# Fitting a nanobody to a charged surface of a DUF3343 protein

Charged side chains are well solvated, and a binder that covers them must compensate for the water it displaces. This was the problem posed by a DUF3343 domain-containing protein from Actinomycetota, where the site mixed acidic loops and lysines with aromatic and aliphatic strand residues. Everything said here about structures and binding came from computation, not measurement.

Target sequence: MLFKSGWRNQQTKENLVQDYSVVTFYSTHHALKAEKVLKKEVEILVVPVPRSISANCGIALKFPTSEAKKTEEILARNRVAFEGIFPWPNG

Starting nanobody: QVQLVESGGGLVRTGGSLRLSCAASGSTSRKLYFKWYRQAPGLQREWIATINSFGRTVYASSVEGRFTGSRENEETVYLYLNNLEPEDTAVYYCEVFPVFEPESYWGQGTQVTVSS

Predicted structure:
Amino acid sequence: MLFKSGWRNQQTKENLVQDYSVVTFYSTHHALKAEKVLKKEVEILVVPVPRSISANCGIALKFPTSEAKKTEEILARNRVAFEGIFPWPNG
Amino acid sequence: QVQLVESGGGLVRTGGSLRLSCAASGSTSRKLYFKWYRQAPGLQREWIATINSFGRTVYASSVEGRFTGSRENEETVYLYLNNLEPEDTAVYYCEVFPVFEPESYWGQGTQVTVSS
Repeated sequence: MLFKSGWRNQQTKENLVQDYSVVTFYSTHHALKAEKVLKKEVEILVVPVPRSISANCGIALKFPTSEAKKTEEILARNRVAFEGIFPWPNG
Repeated sequence: QVQLVESGGGLVRTGGSLRLSCAASGSTSRKLYFKWYRQAPGLQREWIATINSFGRTVYASSVEGRFTGSRENEETVYLYLNNLEPEDTAVYYCEVFPVFEPESYWGQGTQVTVSS
């Protein structure tokens, strides 16, 4: 109750679980390797890179924002470089 | 389409426990994630937990440590309600999402009543 501070723009845990992010890659090879290792543990979807995001490779992976830490850990563990993680555009 | 049935609600004394279940039907090979909500009389509906398609669960701070979500299988999840207090009295709702799809499906709710 005391945590209702009136922050209108603060994201909740619920919003993080529902919101999606996209990870971009330096090449198609990186993206395909990433998809292979991530799909076993993270809900992912192969998508075209949104036009609002500049990337060196035209494909990216969409995943729930709440899984961003897990996604980074898996990519690091499998030595898959990624370019950046961005919010999925809602519109 | 996907249909949901919540069950397991009832009357319990303070400090008691209940197990709620949410069973989806008609989902046919789609990956599903589930959200639990509750709504007490005169209050807004409150999100309390999300269970993703791999079984990882996130909780609202109001229930963390007392409620536990688990996934029985592709179509059924549980919410274990422990150390219940009168303020936990509410209708508990389940919402299910096929992953990456915009539409969700709701159950009818199950009443939980916690007496002093």

Residues are numbered sequentially along each chain, not by an antibody scheme. Every replacement was in the nanobody, and each trial was compared with the parent, the best design up to that point.

## Trial 1. Positions 54 and 99

The variant combining phenylalanine 54 to tryptophan with valine 99 to leucine was predicted to be affinity-lowering. In the parent, Phe54 of CDR2 lay along the target loop from Lys40 to Glu43, and Val99 of CDR3 rested on the same Glu43. The larger side chains may have crowded this loop, but the variant could not be placed reliably.

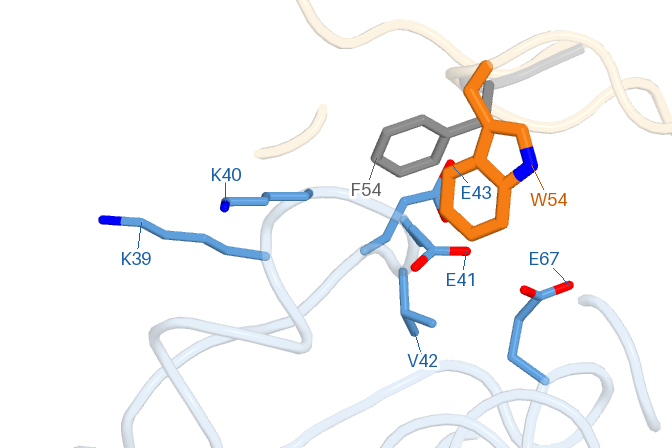
Phenylalanine 54 to tryptophan, overlaid on the parent's pose beside target Lys40 to Glu43, with the old side chain gray, the new one orange and target residues blue. Each close-up shows one of several predicted models, with close polar atoms joined by dashes; the description keeps to bonds found in a majority of the models.

## Trial 2. Positions 33 and 100

Tyrosine 33 to phenylalanine with phenylalanine 100 to glutamine was a probable impairment of modelled binding. Tyr33 of CDR1 had only grazed target Gln18 and Tyr20. Phe100 of CDR3, however, had packed against target Tyr20, Glu43, Ile44, Leu45, Lys62 and Phe63, and its backbone had hydrogen-bonded to Tyr20. No dependable pose emerged, plausibly because a polar amide was a poor substitute for that ring.

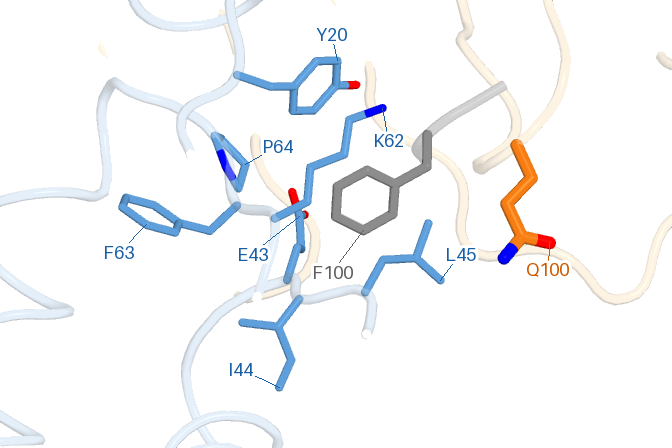
Phenylalanine 100 to glutamine, overlaid on the parent's pose among target Tyr20, Ile44, Leu45 and Phe63.

## Trial 3. Positions 33 and 53

Tyrosine 33 to leucine with serine 53 to asparagine was computed to destabilize the complex. Ser53 of CDR2 had hydrogen-bonded to target Glu43 through both backbone and side chain. The longer asparagine may have spoiled that geometry, although the variant's position was too uncertain to tell.

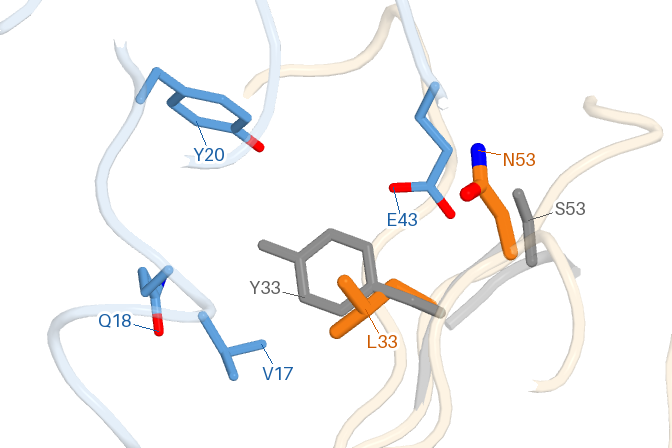
Tyrosine 33 to leucine and serine 53 to asparagine, overlaid on the parent's pose near target Gln18, Tyr20 and Glu43.

## Trial 4. Positions 53 and 100

By the model's reckoning, serine 53 to tyrosine with phenylalanine 100 to lysine gave a weaker binder than the parent. No credible pose was found. Tyrosine brought bulk where a small hydroxyl had met target Glu43, and lysine brought charge to a largely nonpolar patch beside target Lys62. Either could have been costly.

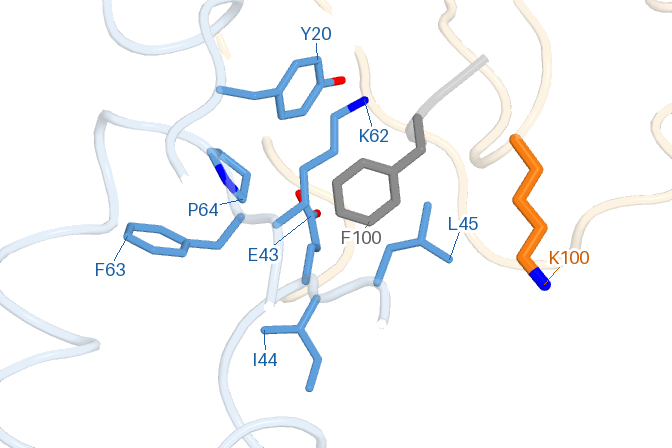
Phenylalanine 100 to lysine, overlaid on the parent's pose near target Tyr20, Leu45 and Lys62.

## Trial 5. Positions 58 and 104

With valine 58 to glutamine and serine 104 to arginine in place, predicted binding was stronger than for the parent. Val58 of CDR2 had packed on target Lys13 and Val17, whereas Gln58 found no steady partner. In CDR3, Arg104 brushed target Gln18, where serine had made no lasting contact.

The nanobody's Phe100 gained target Pro64, while its Lys35 and Thr50 stopped packing on target Gln18 and Val17, respectively. These contacts did not clearly explain the gain. The variant became the parent.

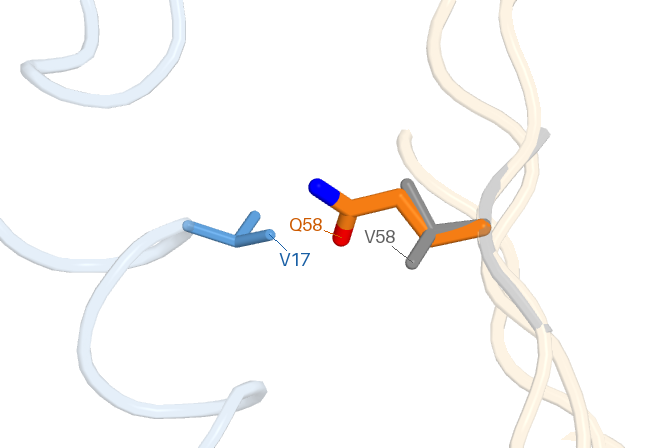
Valine 58 to glutamine near target Val17, with the old binder superimposed on the new pose.

## Trial 6. Positions 53 and 97

The variant carrying serine 53 to glutamate and phenylalanine 97 to tyrosine was predicted to be strongly affinity-lowering. Phe97 of CDR3 had no steady contact in this parent, but Ser53 still hydrogen-bonded to target Glu43. Repulsion between neighboring carboxylates was a reasonable explanation, with no reliable pose to confirm it.

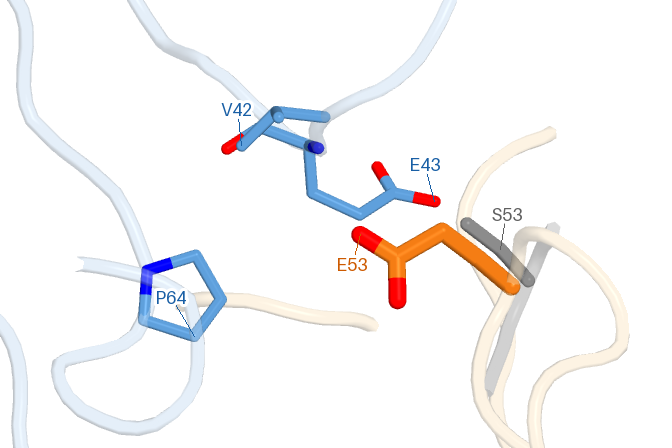
Serine 53 to glutamate, overlaid on the parent's pose near target Val42, Glu43 and Pro64.

## Trial 7. Positions 54 and 99

Phenylalanine 54 to tyrosine with valine 99 to phenylalanine was a probable severe impairment in the calculations. As in trial 1, both residues resting on the target's Lys40 to Glu43 loop grew, and the pose became uncertain. This suggested limited room at one or both positions.

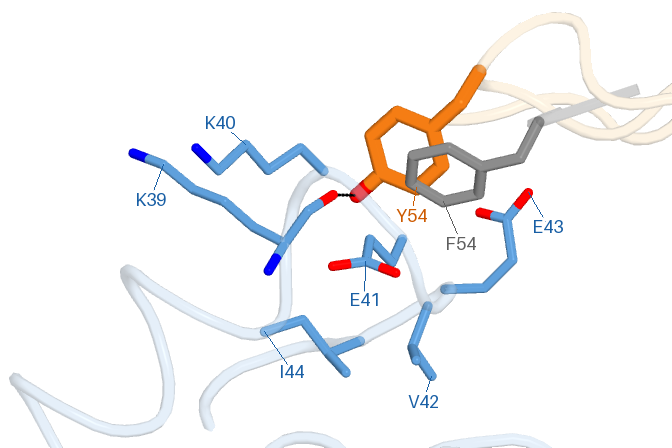
Phenylalanine 54 to tyrosine beside target Lys40, Glu41, Val42 and Glu43.

## Trial 8. Positions 33 and 54

Tyrosine 33 to glutamine with phenylalanine 54 to tyrosine was computed to destabilize the complex greatly. In this parent, Tyr33 packed on target Glu43 and Pro64. The variant could not be positioned with confidence. Tyr54 had now appeared in two poor variants, hinting that even an added hydroxyl was unwelcome, though it was never tested alone.

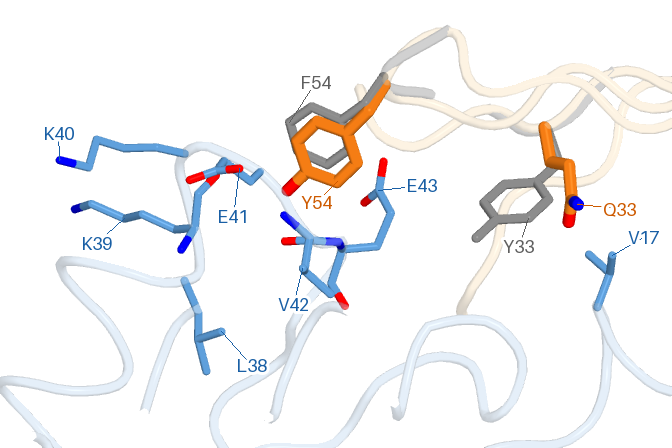
Phenylalanine 54 to tyrosine and tyrosine 33 to glutamine, overlaid on the parent's pose near target Val17 and Lys40 to Glu43.

## Trial 9. Positions 33 and 98

The model judged tyrosine 33 to arginine with proline 98 to isoleucine a stronger binder than the parent. The pose shifted, and Arg33 retained tyrosine's packing on target Glu43 and Pro64 while adding salt bridges to Glu43 and Glu67. Arginine suited this spot chemically, offering a long stem for packing and a guanidinium group for the carboxylates.

Position 98 of CDR3 had no steady contact before or after, but removing proline could have altered the loop, so credit could not be divided. Both replacements were carried forward.

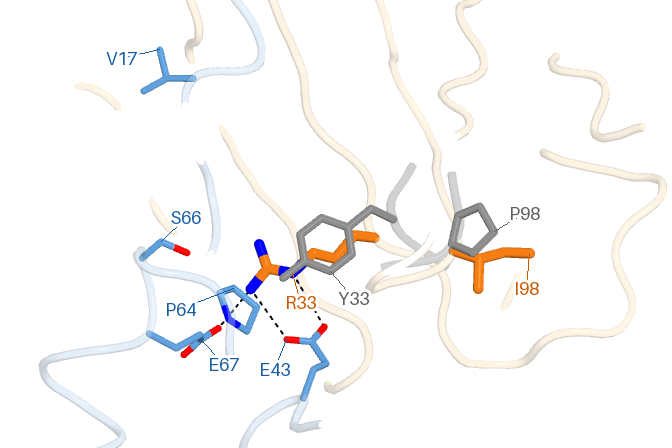
Tyrosine 33 to arginine and proline 98 to isoleucine, with target Glu43, Pro64 and Glu67.

## Trial 10. Positions 33 and 104

With arginine 33 to serine and arginine 104 to tryptophan, predicted binding was far weaker than for the parent. Ser33 scarcely reached target Glu43, and the salt bridges and Pro64 packing disappeared. Trp104 made no steady contact where arginine had grazed target Tyr20. In the shifted pose, the nanobody's Arg56 gained packing on target Glu67, apparently little compensation for the lost charge pairing.

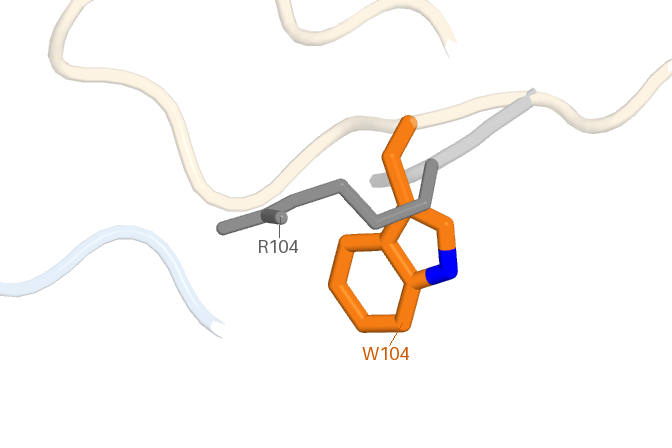
Arginine 104 to tryptophan, with the old binder superimposed on the new pose and no target residue near enough to draw.

## Trial 11. Positions 53 and 56

The variant pairing serine 53 to asparagine with arginine 56 to tyrosine was predicted to be sharply affinity-lowering. Arg56 of CDR2 had formed a salt bridge with target Glu67 and a hydrogen bond to the Glu41 backbone, despite packing against the like-charged Lys70. After a shift in pose, Tyr56 merely packed on Glu41 and Lys70. Asn53 kept its backbone bond to target Glu43 but lacked serine's side-chain bond. The polar losses probably outweighed any relief of repulsion.

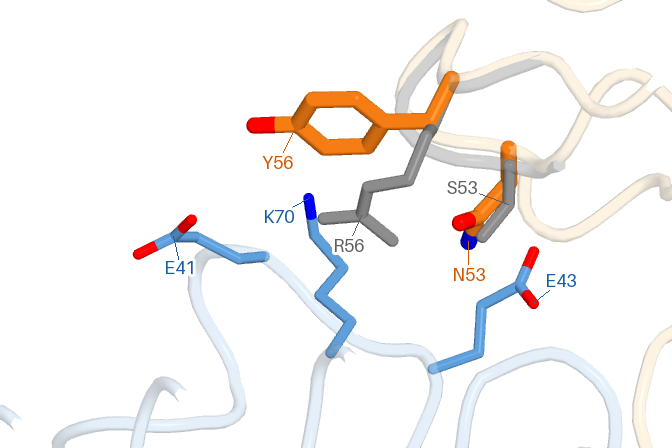
Arginine 56 to tyrosine and serine 53 to asparagine near target Glu41, Glu43 and Lys70, with the old binder superimposed on the new pose.

## Trial 12. Positions 57 and 97

Threonine 57 to isoleucine with phenylalanine 97 to isoleucine was a probable improvement in modelled binding. Position 57 of CDR2 had no steady contact in either form, and Ile97 gave up phenylalanine's glancing touch on target Tyr20. The pose shifted, and the nanobody's Arg33 gained a hydrogen bond to target Ser66. The benefit was presumably indirect, perhaps through loop shape. This variant became the parent.

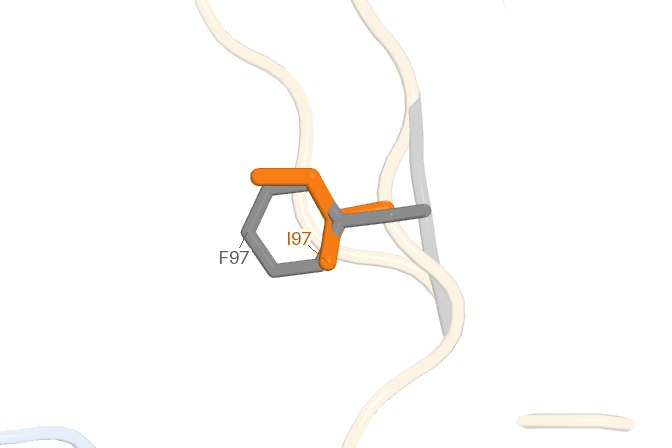
Phenylalanine 97 to isoleucine, with the old binder superimposed on the new pose and no target residue within drawing range.

## Trial 13. Positions 56 and 99

Arginine 56 to glutamine with valine 99 to tyrosine was computed to destabilize the complex severely. Gln56 hydrogen-bonded to target Lys70 but lost arginine's bonds to Glu41 and Glu67. Tyr99 packed on target Pro64 as well as Glu43, and the pose moved. The nanobody's Lys31 now touched Glu43, while its Arg33 lost the Glu43 salt bridge and its packing on Glu43 and Pro64. The new ring may have displaced Arg33.

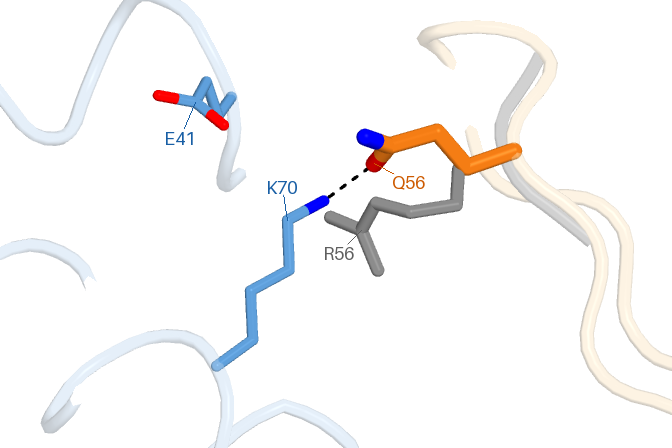
Arginine 56 to glutamine near target Glu41 and Lys70, with the old binder superimposed on the new pose.

## Trial 14. Positions 54 and 95

By the model's estimate, phenylalanine 54 to aspartate with glutamate 95 to lysine gave a far weaker binder than the parent. Glu95 of CDR3 had made no steady contact, and the variant had no trustworthy pose. Aspartate probably sacrificed the ring's packing while bringing negative charge close to target Glu41 and Glu43.

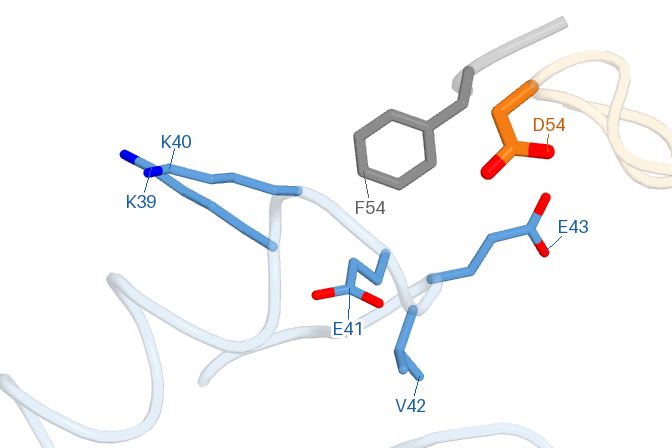
Phenylalanine 54 to aspartate beside target Lys40, Glu41, Val42 and Glu43.

## Trial 15. Positions 52 and 100

With asparagine 52 to leucine and phenylalanine 100 to isoleucine, predicted binding was much weaker than for the parent. Asn52 of CDR2 had packed on target Glu43 and hydrogen-bonded to Glu67, a bond that leucine's side chain could not make. Isoleucine remained hydrophobic but lacked the breadth of Phe100. Without a settled pose, neither could be singled out.

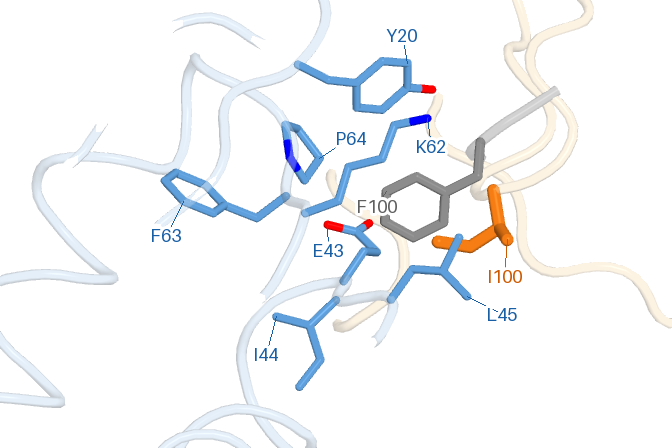
Phenylalanine 100 to isoleucine, overlaid on the parent's pose among target Tyr20, Ile44, Leu45 and Phe63.

## Trial 16. Positions 53 and 100

The variant with serine 53 to histidine and phenylalanine 100 to threonine was predicted to be heavily affinity-lowering. Its placement was unresolved. Histidine may have been too large beside target Glu43, and threonine too small to span the patch around Tyr20 and Leu45.

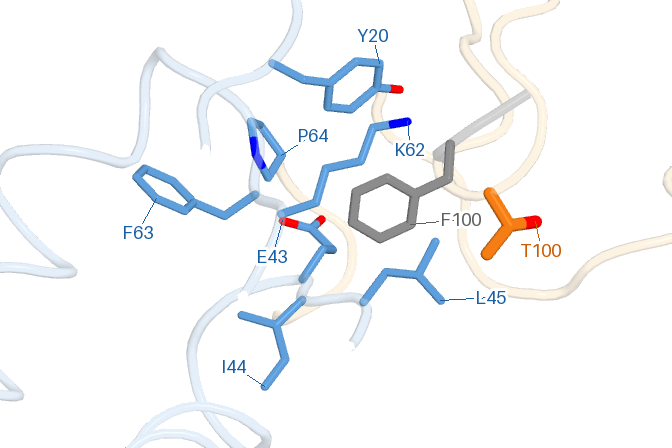
Phenylalanine 100 to threonine, overlaid on the parent's pose near target Tyr20, Leu45 and Phe63.

## The resulting design

The best design was that of trial 12, which carried Arg33, Ile57, Gln58, Ile97, Ile98 and Arg104. It was predicted to bind far better than the starting nanobody, with moderate confidence in its interface.

Final nanobody: QVQLVESGGGLVRTGGSLRLSCAASGSTSRKLRFKWYRQAPGLQREWIATINSFGRIQYASSVEGRFTGSRENEETVYLYLNNLEPEDTAVYYCEVIIVFEPERYWGQGTQVTVSS

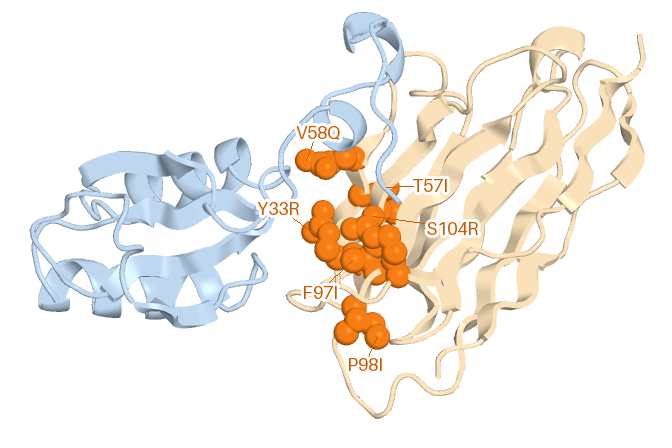
The final complex, with the target pale blue, the nanobody pale orange and side chains that differ from the start as orange spheres.

## What the target asked of a binder

The predictions favored cations and compact hydrogen-bond donors around the target's Glu43 and Glu67. The nanobody's Arg33 bridged both, Arg56 paired with Glu67, and Ser53 and Asn52 bonded to Glu43 and Glu67, respectively. Phenylalanine was favored at position 54, along the target's Lys40 to Glu43 loop, and at position 100, on its Tyr20, Ile44, Leu45 and Phe63 patch. A small valine sufficed at position 99.

Further contacts in the final model joined the nanobody's Lys35 to target Glu14, Arg104 to Asp19, and Gln58 to the Ser66 backbone, while framework Trp47 packed on Thr12 and Glu14.

Because replacements always came in pairs, individual preferences remained inferences. Taken together, the predictions argued against enlarging positions 53 or 99, placing carboxylates near the acidic loop, giving up Arg33 or Arg56, and exchanging Phe54 or Phe100 for any of the side chains tried.